The target was the helix-turn-helix domain of a resolvase from Eubacteriales: MEIESEKKDKDINKTQNEREIERLNRKLKRVMEEYAKCAKERDELRAAINVAKRKKGRPGLSTEKKAKICTLYQQGNSMRQTAQKAGVSLGTVSNVIDEAKKSSRIVYVYMDRKKPATLLDIYPAINRLEIWNFTDDLISRAFGSREKPSWQEYEQFLEDRCMPRTRYGIKKELEHMGLDSYDPFQIVEITKGRVYGDGQWLARMDQKGIDQIDCILKKTSKKTKEKQAKALLEFIDLWKEEQE

The starting design was a 94-residue minibinder: DREEEEREAKALIKFFRRVFDEMVKKKKIKDEKRLKKIEKDFEEFLENVKKGMEGGDPNDFDLYFKRFNRFLRLNFGPDNKEILKAEYKMRDLR

Predicted complex (target, then binder):
């Protein structure tokens, strides 16, 4: 009878499932312990940096000069070009850019259904981003074969994940979103980049997740991008399960 | 009215296939595994466009054009002269 055969199959699967659950629980415990260590190290480093910044003081660098440095860098200048044009040292430019990075960071995981495809680490204050791909399938990736997308390519990507500007009734659709204008940066925060029914979308990472990817990137700083991507994907697979 | 929309949909699909075939020829991709993957993905892309047109409003022409332009950029790279030519020709199709 099918019922008896199904019960026997469930008993076998239950034993296999119990072993797999135990294996996954041990892996999860290790990942959570590593996360806790990284978070502690991050917090200690943040505290030490804040103390060092207060002790040294930086009385000679104005808010206006910092804004000029960021504007020059946003325009596509290298750090050296920015230093030359702003009349400051390369180290000064580096410090200002590092501060700007902290002020407005966005991290997305570009998803293909339930599979992470590309991690996007985005710094709008300096018009820069970095990516890690988790698949060789170009159609699943945010930027196909591009390994170092420009800010313009990022802007095009966001627009690709939005309804068309020219869609009939677009103004009413924007009003329903609470938007005054067509702005792909804001639209994808609302729609999560779902626009084509292709199963692709953007999952925004919370601060807990961002702290973890920073920890992973620090520990893998001397490794290849491919090895970094492997470590990132292991975490993101667990992180995405907590998102729903 | 419906007949005109069906003719426009068929013209759009023919246009996408013509542009894709030209891109494949001009890019001269030597990696056969990559080429077969691109061709398979294009057939899936076309099938999805056909299904969308059957179940939706075909006058959302701009959506399908955006999807095709993204497909080309992902497979053949950004800033492609052939993509720009296709955009000009698409204006004439209307």
């Amino acid at each position: 009878m099918e019922i008896e055969s199904e019960k026997k199959d469930k008993d076998i699967n239950k034993t296999q499932n119990e072993r797999e659950i135990e294996r996954l629980n041990r892996k999860l415990k290790r990942v959570m312990e590593e996360y806790a260590k990284c978070a502690k190290e991050r917090d200690e480093l943040r505290a030490a940096i804040n103390v060092a910044k207060r002790k040294k003081g930086r009385p000679g660098l104005s808010t206006e000069k910092k804004a000029k440095i960021c504007t020059l860098y946003q325009q596509g200048n290298s750090m050296r070009q920015t230093a030359q044009k702003a009349g400051v040292s390369l180290g000064t430019v580096s410090n200002v850019i590092d501060e700007a990075k902290k002020s407005s960071r966005i991290v997305y995981v570009y998803m293909d259904r339930k599979k992470p495809a590309t991690l996007l680490d985005i710094y709008p204050a300096i018009n820069r981003l970095e990516i890690w791909n988790f698949t060789d399938d170009l159609i699943s990736r945010a930027f196909g074969s591009r390994e170092k997308p420009s800010w313009q390519e990022y802007e095009q990507f966001l627009e690709d994940r939005c309804m068309p500007r020219t869609r009939y009734g677009i103004k009413k659709e924007l009003e329903h979103m609470g938007l005054d204008s067509y702005d792909p940066f804001q639209i994808v925060e609302i729609t999560k980049g779902r626009v084509y029914g292709d199963g692709q979308w953007l999952a925004r990472m919370d601060q807990k997740g961002i702290d973890q990817i920073d920890c992973i990137l620090k520990k893998t700083s001397k490794k290849t991008k491919e090895k970094q991507a492997k470590a990132l994907l292991e975490f993101i697979d667990l992180w995405k399960e907590e998102q729903e | 009215d419906r007949e005109e929309e069906e003719r426009e949909a068929k013209a759009l699909i023919k246009f996408f296939r013509r542009v894709f075939d030209e891109m494949v020829k001009k890019k001269k991709i030597k990696d056969e595994k990559r080429l077969k993957k691109i061709e398979k993905d294009f057939e899936e892309f076309l099938e999805n466009v056909k299904k969308g047109m059957e179940g939706g409003d075909p006058n959302d022409f701009d959506l399908y054009f955006k999807r095709f332009n993204r497909f080309l950029r992902l497979n053949f790279g950004p800033d492609n002269k052939e993509i720009l030519k296709a955009e000009y020709k698409m204006r004439d199709l209307r």

The site combined a target helix carrying Phe157 and Asp160 with loops presenting Ile139, Phe143, Pro164 and Tyr196. The binder met it mainly through helix 3. Below, residues numbered above 100 are the target's, and the rest are the binder's. All structures and outcomes were computed predictions, not laboratory measurements. Each trial was compared with the baseline, the best design up to that point.

Trial 1 made R67Y, in helix 3, and was predicted to bind more weakly. Arg67 had rested against the target's Tyr196, whereas tyrosine found no lasting partner, and Pro78 also lost touch with Arg146. A rigid ring may have lacked arginine's adaptable reach.

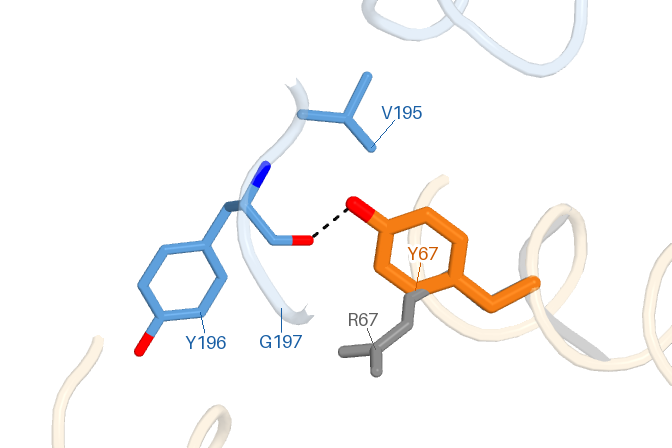
R67Y is shown near the target's Val195, Tyr196 and Gly197, with the old side chain gray, the new one orange and target residues blue. Each close-up shows one of several predicted models, with close polar atoms joined by dashes; the text goes by what most predictions agree on, which may be fewer bonds.

Trial 2, K37R+F71L, was strongly disfavored by the calculation. Lys37 in helix 2 had formed a salt bridge with Asp137, and Phe71 in helix 3 had covered Ile139. Although one change preserved charge and the other hydrophobicity, the variant could not be placed reliably, and neither change could be blamed alone.

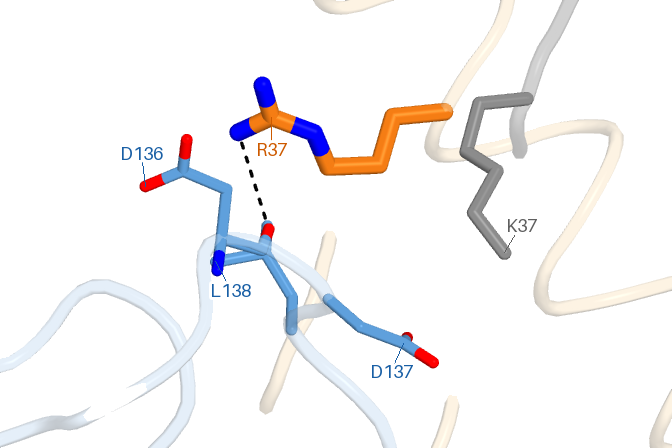
K37R is shown beside the target's Asp136, Asp137 and Leu138.

In trial 3, N48R left predicted binding about the same. Asn48 in helix 2 had no steady partner, and the longer arginine only grazed Gly197, apparently adding little. The starting design remained the baseline.

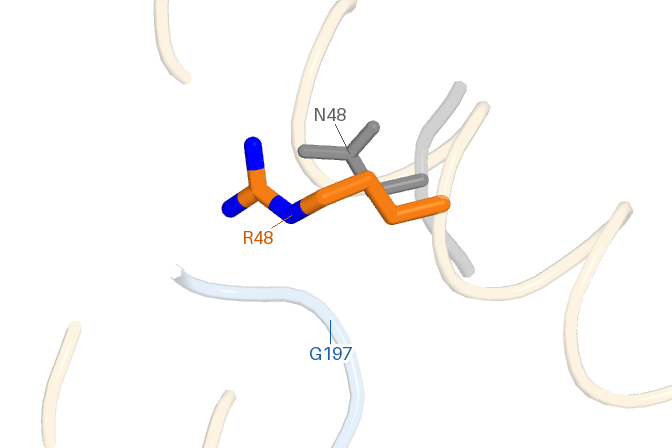
N48R is shown with the target's Gly197.

Trial 4 introduced L74Y, which was predicted to bind far more weakly. Leu74 in helix 3 had nestled against the hydrophobic Ile139 and Phe143. With tyrosine, no dependable binding arrangement emerged, perhaps because a larger, flat side chain fitted this patch poorly.

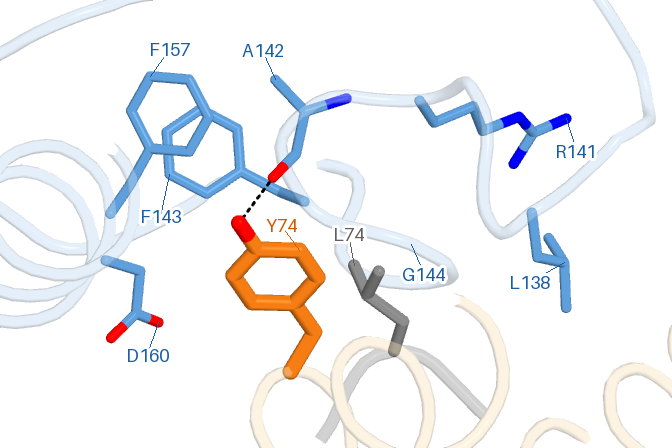
L74Y is shown among the target's Leu138, Ala142, Phe143 and Phe157.

The calculation also strongly disfavored L74H in trial 5. Histidine replaced leucine's nonpolar surface with a polar ring, and the binder's placement was again uncertain. Both results suggested that Ile139 and Phe143 suited a branched, aliphatic partner.

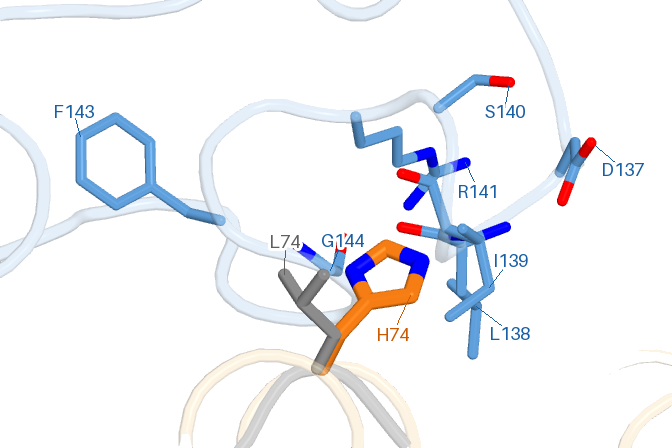
L74H is overlaid on the baseline pose, near the target's Ile139 and Phe143.

With R70N, trial 6 was predicted to bind much more weakly. From helix 3, Arg70 had hydrogen-bonded to Tyr110 and the backbones of Arg141 and Ala142, lain against Phe157, and formed a salt bridge with Asp160. Short, neutral asparagine probably could not span this network, and no convincing complex was obtained.

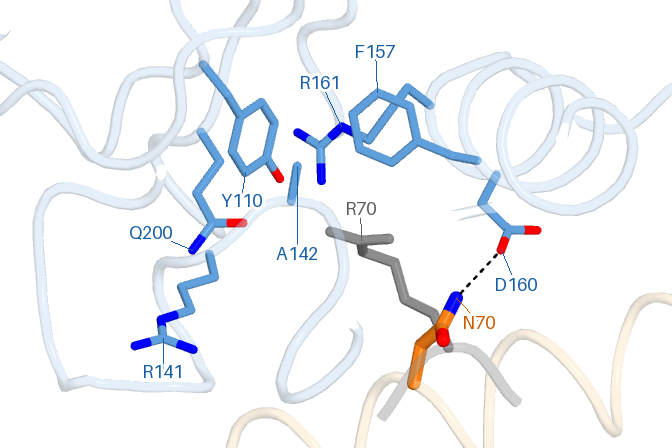
R70N is shown with the target's Tyr110, Arg141, Ala142, Phe157 and Asp160.

Trial 7 introduced L63W, which was predicted to bind more tightly. Leu63 in helix 3 had touched Pro164 and Tyr196; tryptophan kept Pro164 and reached Val195, its broad ring plausibly covering these loops better. In the adjoining binder loop, Asp57 met Tyr196 and Asn59 hydrogen-bonded to Arg167, while Asp60 lost its salt bridge to that arginine. L63W was carried forward in the new baseline.

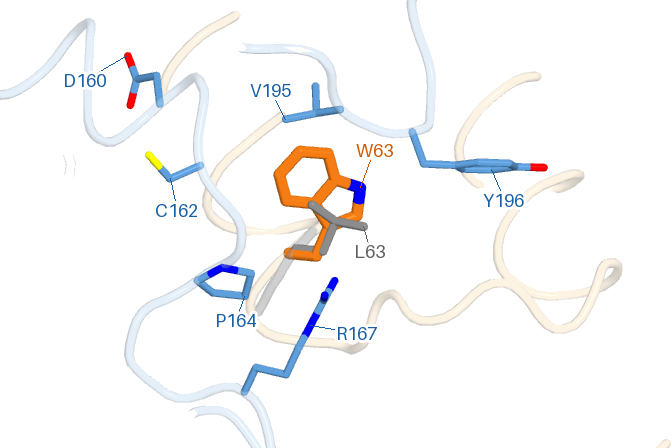
L63W is shown near the target's Pro164, Val195 and Tyr196.

Trial 8, K37R+D60T, was heavily disfavored by the calculation. Lys37 had paired with Asp137, while Asp60 now only brushed the target loop around Arg167. The variant gave no trustworthy structure to interpret. Its recurrence made K37R a suspect, but that change was never tested alone.

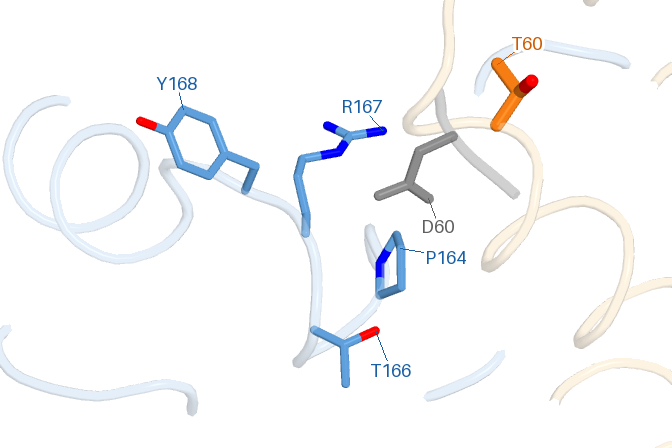
D60T is overlaid on the baseline pose, beside the target's Thr166, Arg167 and Tyr168.

In trial 9, L74A was predicted to bind far more weakly. Leucine had contacted Ile139, Phe143 and Gly144, and the alanine variant could not be positioned with confidence. A methyl group presumably left the patch underfilled, so shrinking this residue served no better than giving it a ring.

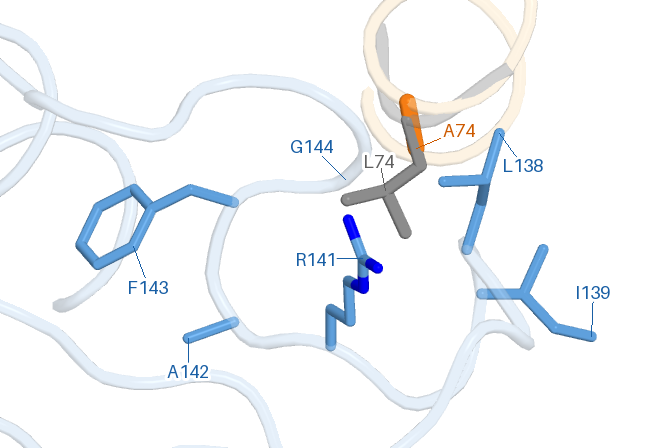
L74A is overlaid on the baseline pose, with the target's Ile139, Phe143 and Gly144.

Trial 10 made G52L+N75Y, and the calculation favored it. Gly52 in helix 2 had scarcely reached Tyr196; leucine lay against Tyr196 and Gly197 and hydrogen-bonded to Tyr196 through its own backbone. Asn75 in helix 3 had only skimmed Ile139; tyrosine covered Leu138 and Ile139 and bonded to the latter's backbone.

Gly56 and Trp63 also gained hydrogen bonds to Tyr196, and Asp60 regained Arg167, although Lys37 lost its salt bridge and Asp41 and Asp57 their packing. The larger side chains seemed to fill out two edges of the site, but their contributions were not separated. Both joined L63W in the baseline.

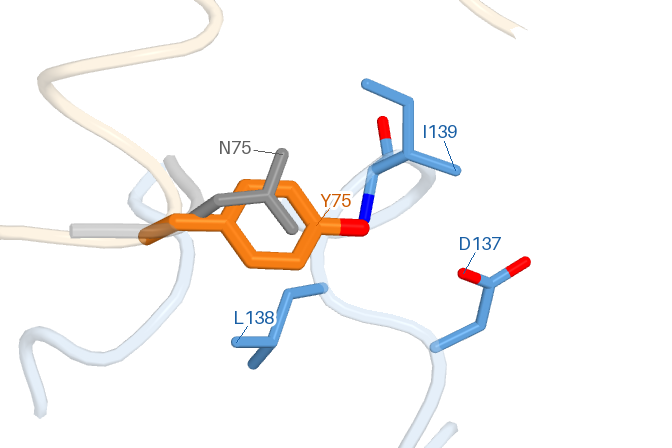
N75Y is shown beside the target's Asp137, Leu138 and Ile139.

K66Q+L74A, in trial 11, was predicted to bind much more weakly. Lys66 in helix 3 had hydrogen-bonded to Tyr182 and the backbones of Glu159, Cys162 and Met163. Glutamine retained some backbone bonding but lost Met163 and Tyr182. Ala74 held Ser145 through its backbone while giving up leucine's hydrophobic packing. Given trial 9, L74A could have explained much of the decline.

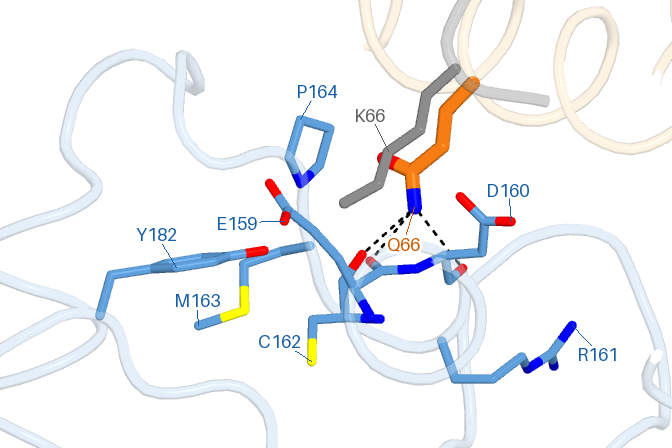
K66Q is shown with the target's Glu159, Cys162, Met163 and Tyr182.

Trial 12 placed F20L in helix 1 and was strongly disfavored by the calculation. Neither residue steadily touched the target, so direct contacts offered no explanation. However, Leu52, Gly56 and Trp63 lost their hydrogen bonds to Tyr196, suggesting that Phe20 supported the fold that positioned them.

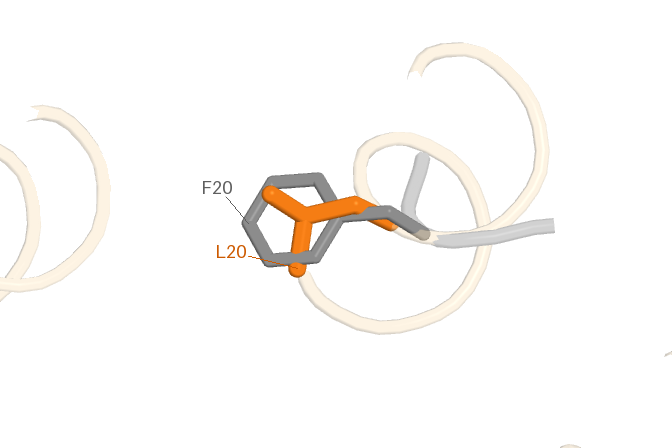
F20L is shown with no target residue close enough to draw.

Trial 13, K66Q+R67Q, was predicted to bind more weakly. Gln66 traded lysine's network for a hydrogen bond to Asp160. Arg67 had by now formed a salt bridge with Asp198, whereas Gln67 met Tyr196 and the Asp160 backbone. The binder shifted, and Leu52 and Gly56 lost their bonds to Tyr196. Removing positive charge beside an acidic surface was a plausible cause.

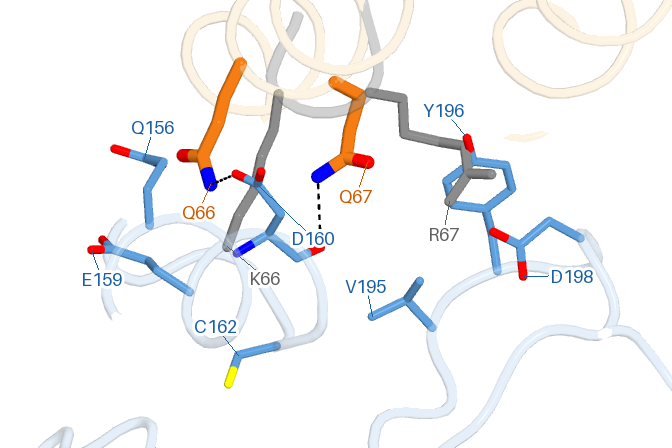
K66Q+R67Q is shown near the target's Glu159, Asp160, Tyr196 and Asp198.

The calculation sharply disfavored D60S+P78N, the two loop changes of trial 14. Serine lost Asp60's salt bridge to Arg167. Pro78 had leaned on Arg146 and Glu153, while asparagine kept only Glu153, adding a hydrogen bond there. That gain apparently could not offset the losses, which extended to bonds with Tyr196 and Ile139.

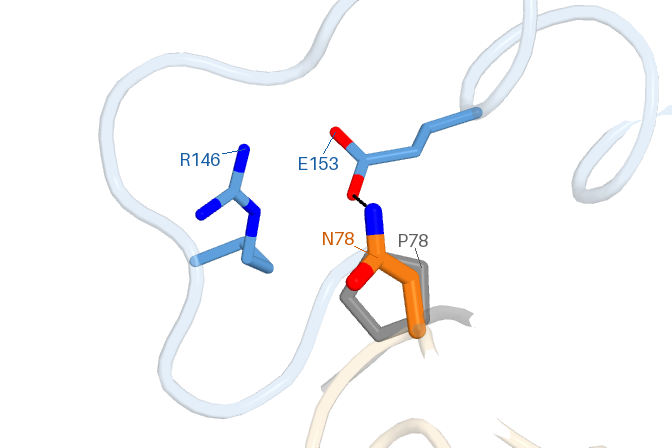
P78N is shown with the target's Arg146 and Glu153.

Trial 15 combined D62P+K66Q and was predicted to bind more weakly. Asp62, early in helix 3, had hydrogen-bonded to Thr166; proline instead rested on Pro164. Gln66 bonded to the backbones of Asp160 and Cys162 but not to Tyr182. Leu52, Gly56 and Trp63 again lost their bonds to Tyr196.

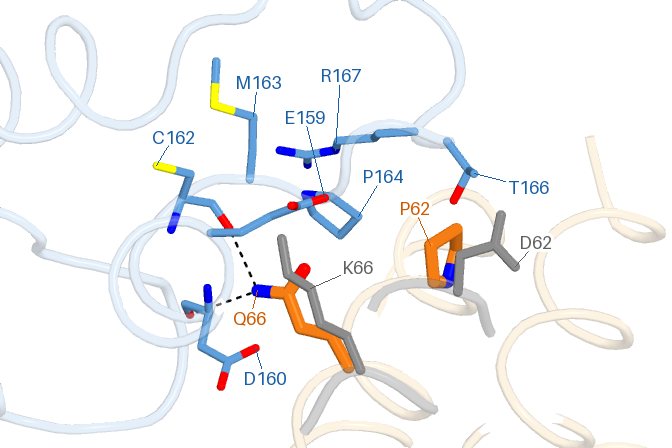
D62P+K66Q is shown beside the target's Asp160, Cys162, Pro164 and Thr166.

D62P alone, in trial 16, was predicted to bind far more weakly. Proline again exchanged the Thr166 bond for contact with Pro164, and the same Tyr196 bonds disappeared, although Arg67 gained one. Its constrained backbone may have displaced the neighboring binder loop. The contacts did not explain why the penalty had been smaller alongside K66Q.

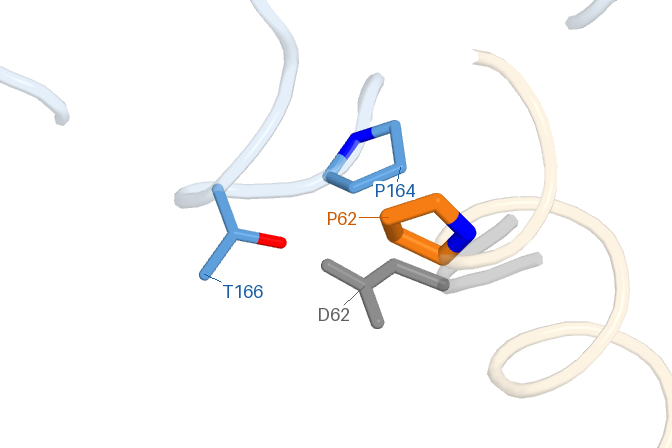
D62P is shown near the target's Pro164 and Thr166.

Trial 17, R70Q+A86V, was strongly disfavored by the calculation. Gln70 merely touched Asp160, without arginine's salt bridge or hydrogen bonds, while position 86 in helix 4 had no steady target contact before or after. Together with trial 6, this pointed to the loss of Arg70, though an effect of valine on the fold remained possible.

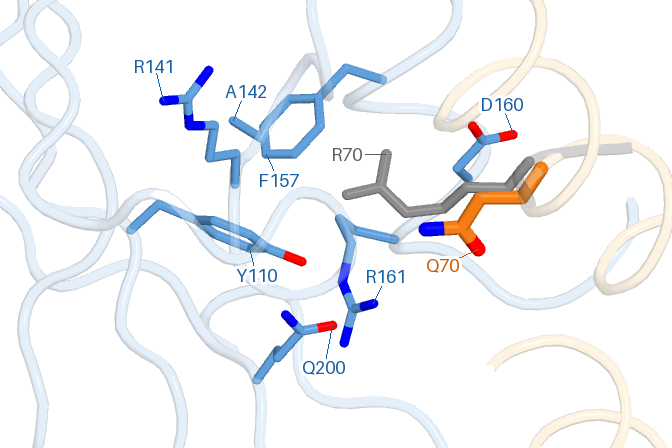
R70Q is shown among the target's Tyr110, Ala142, Phe157 and Asp160.

The best design overall carried G52L+L63W+N75Y and was predicted, with a confidently modelled interface, to bind far more tightly than the start: DREEEEREAKALIKFFRRVFDEMVKKKKIKDEKRLKKIEKDFEEFLENVKKLMEGGDPNDFDWYFKRFNRFLRLYFGPDNKEILKAEYKMRDLR

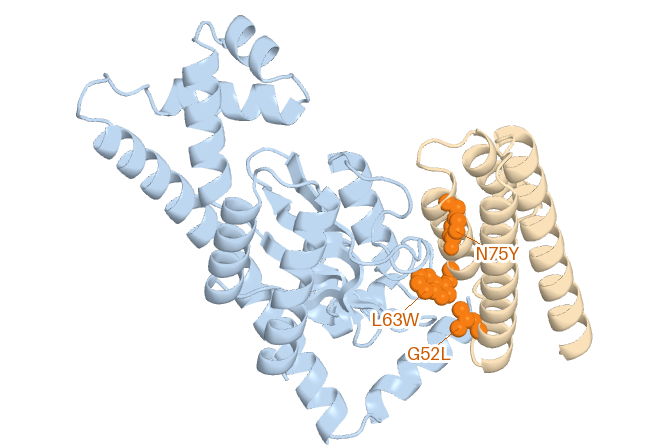
The final complex is shown with the target pale blue, the binder pale orange and the side chains that differ from the start as orange spheres.

Against this target, the predictions favored a helix offering long, positive side chains to the acidic center: Arg70 for Asp160 and the nearby backbone, Arg67 for Asp198, and probably Lys66, which was never changed alone. On one flank they favored aliphatic Leu74 against Ile139 and Phe143, accompanied by Phe71. On the other they favored broad, aromatic Trp63 over Pro164, Val195 and Tyr196. Leu52 and Tyr75, introduced together, extended the packing on both flanks, while Asp60 and Asp62 supplied polar partners for Arg167 and Thr166.

The predictions argued against rings or alanine at binder position 74, neutral amides at 70, tyrosine at 67, proline at 62, and trimming Phe20 to leucine. Disfavored variants of the best design repeatedly lost hydrogen bonds to the target's Tyr196, even after distant changes, so the preferred binder appeared to need both suitable side chains and a fold that held them in place.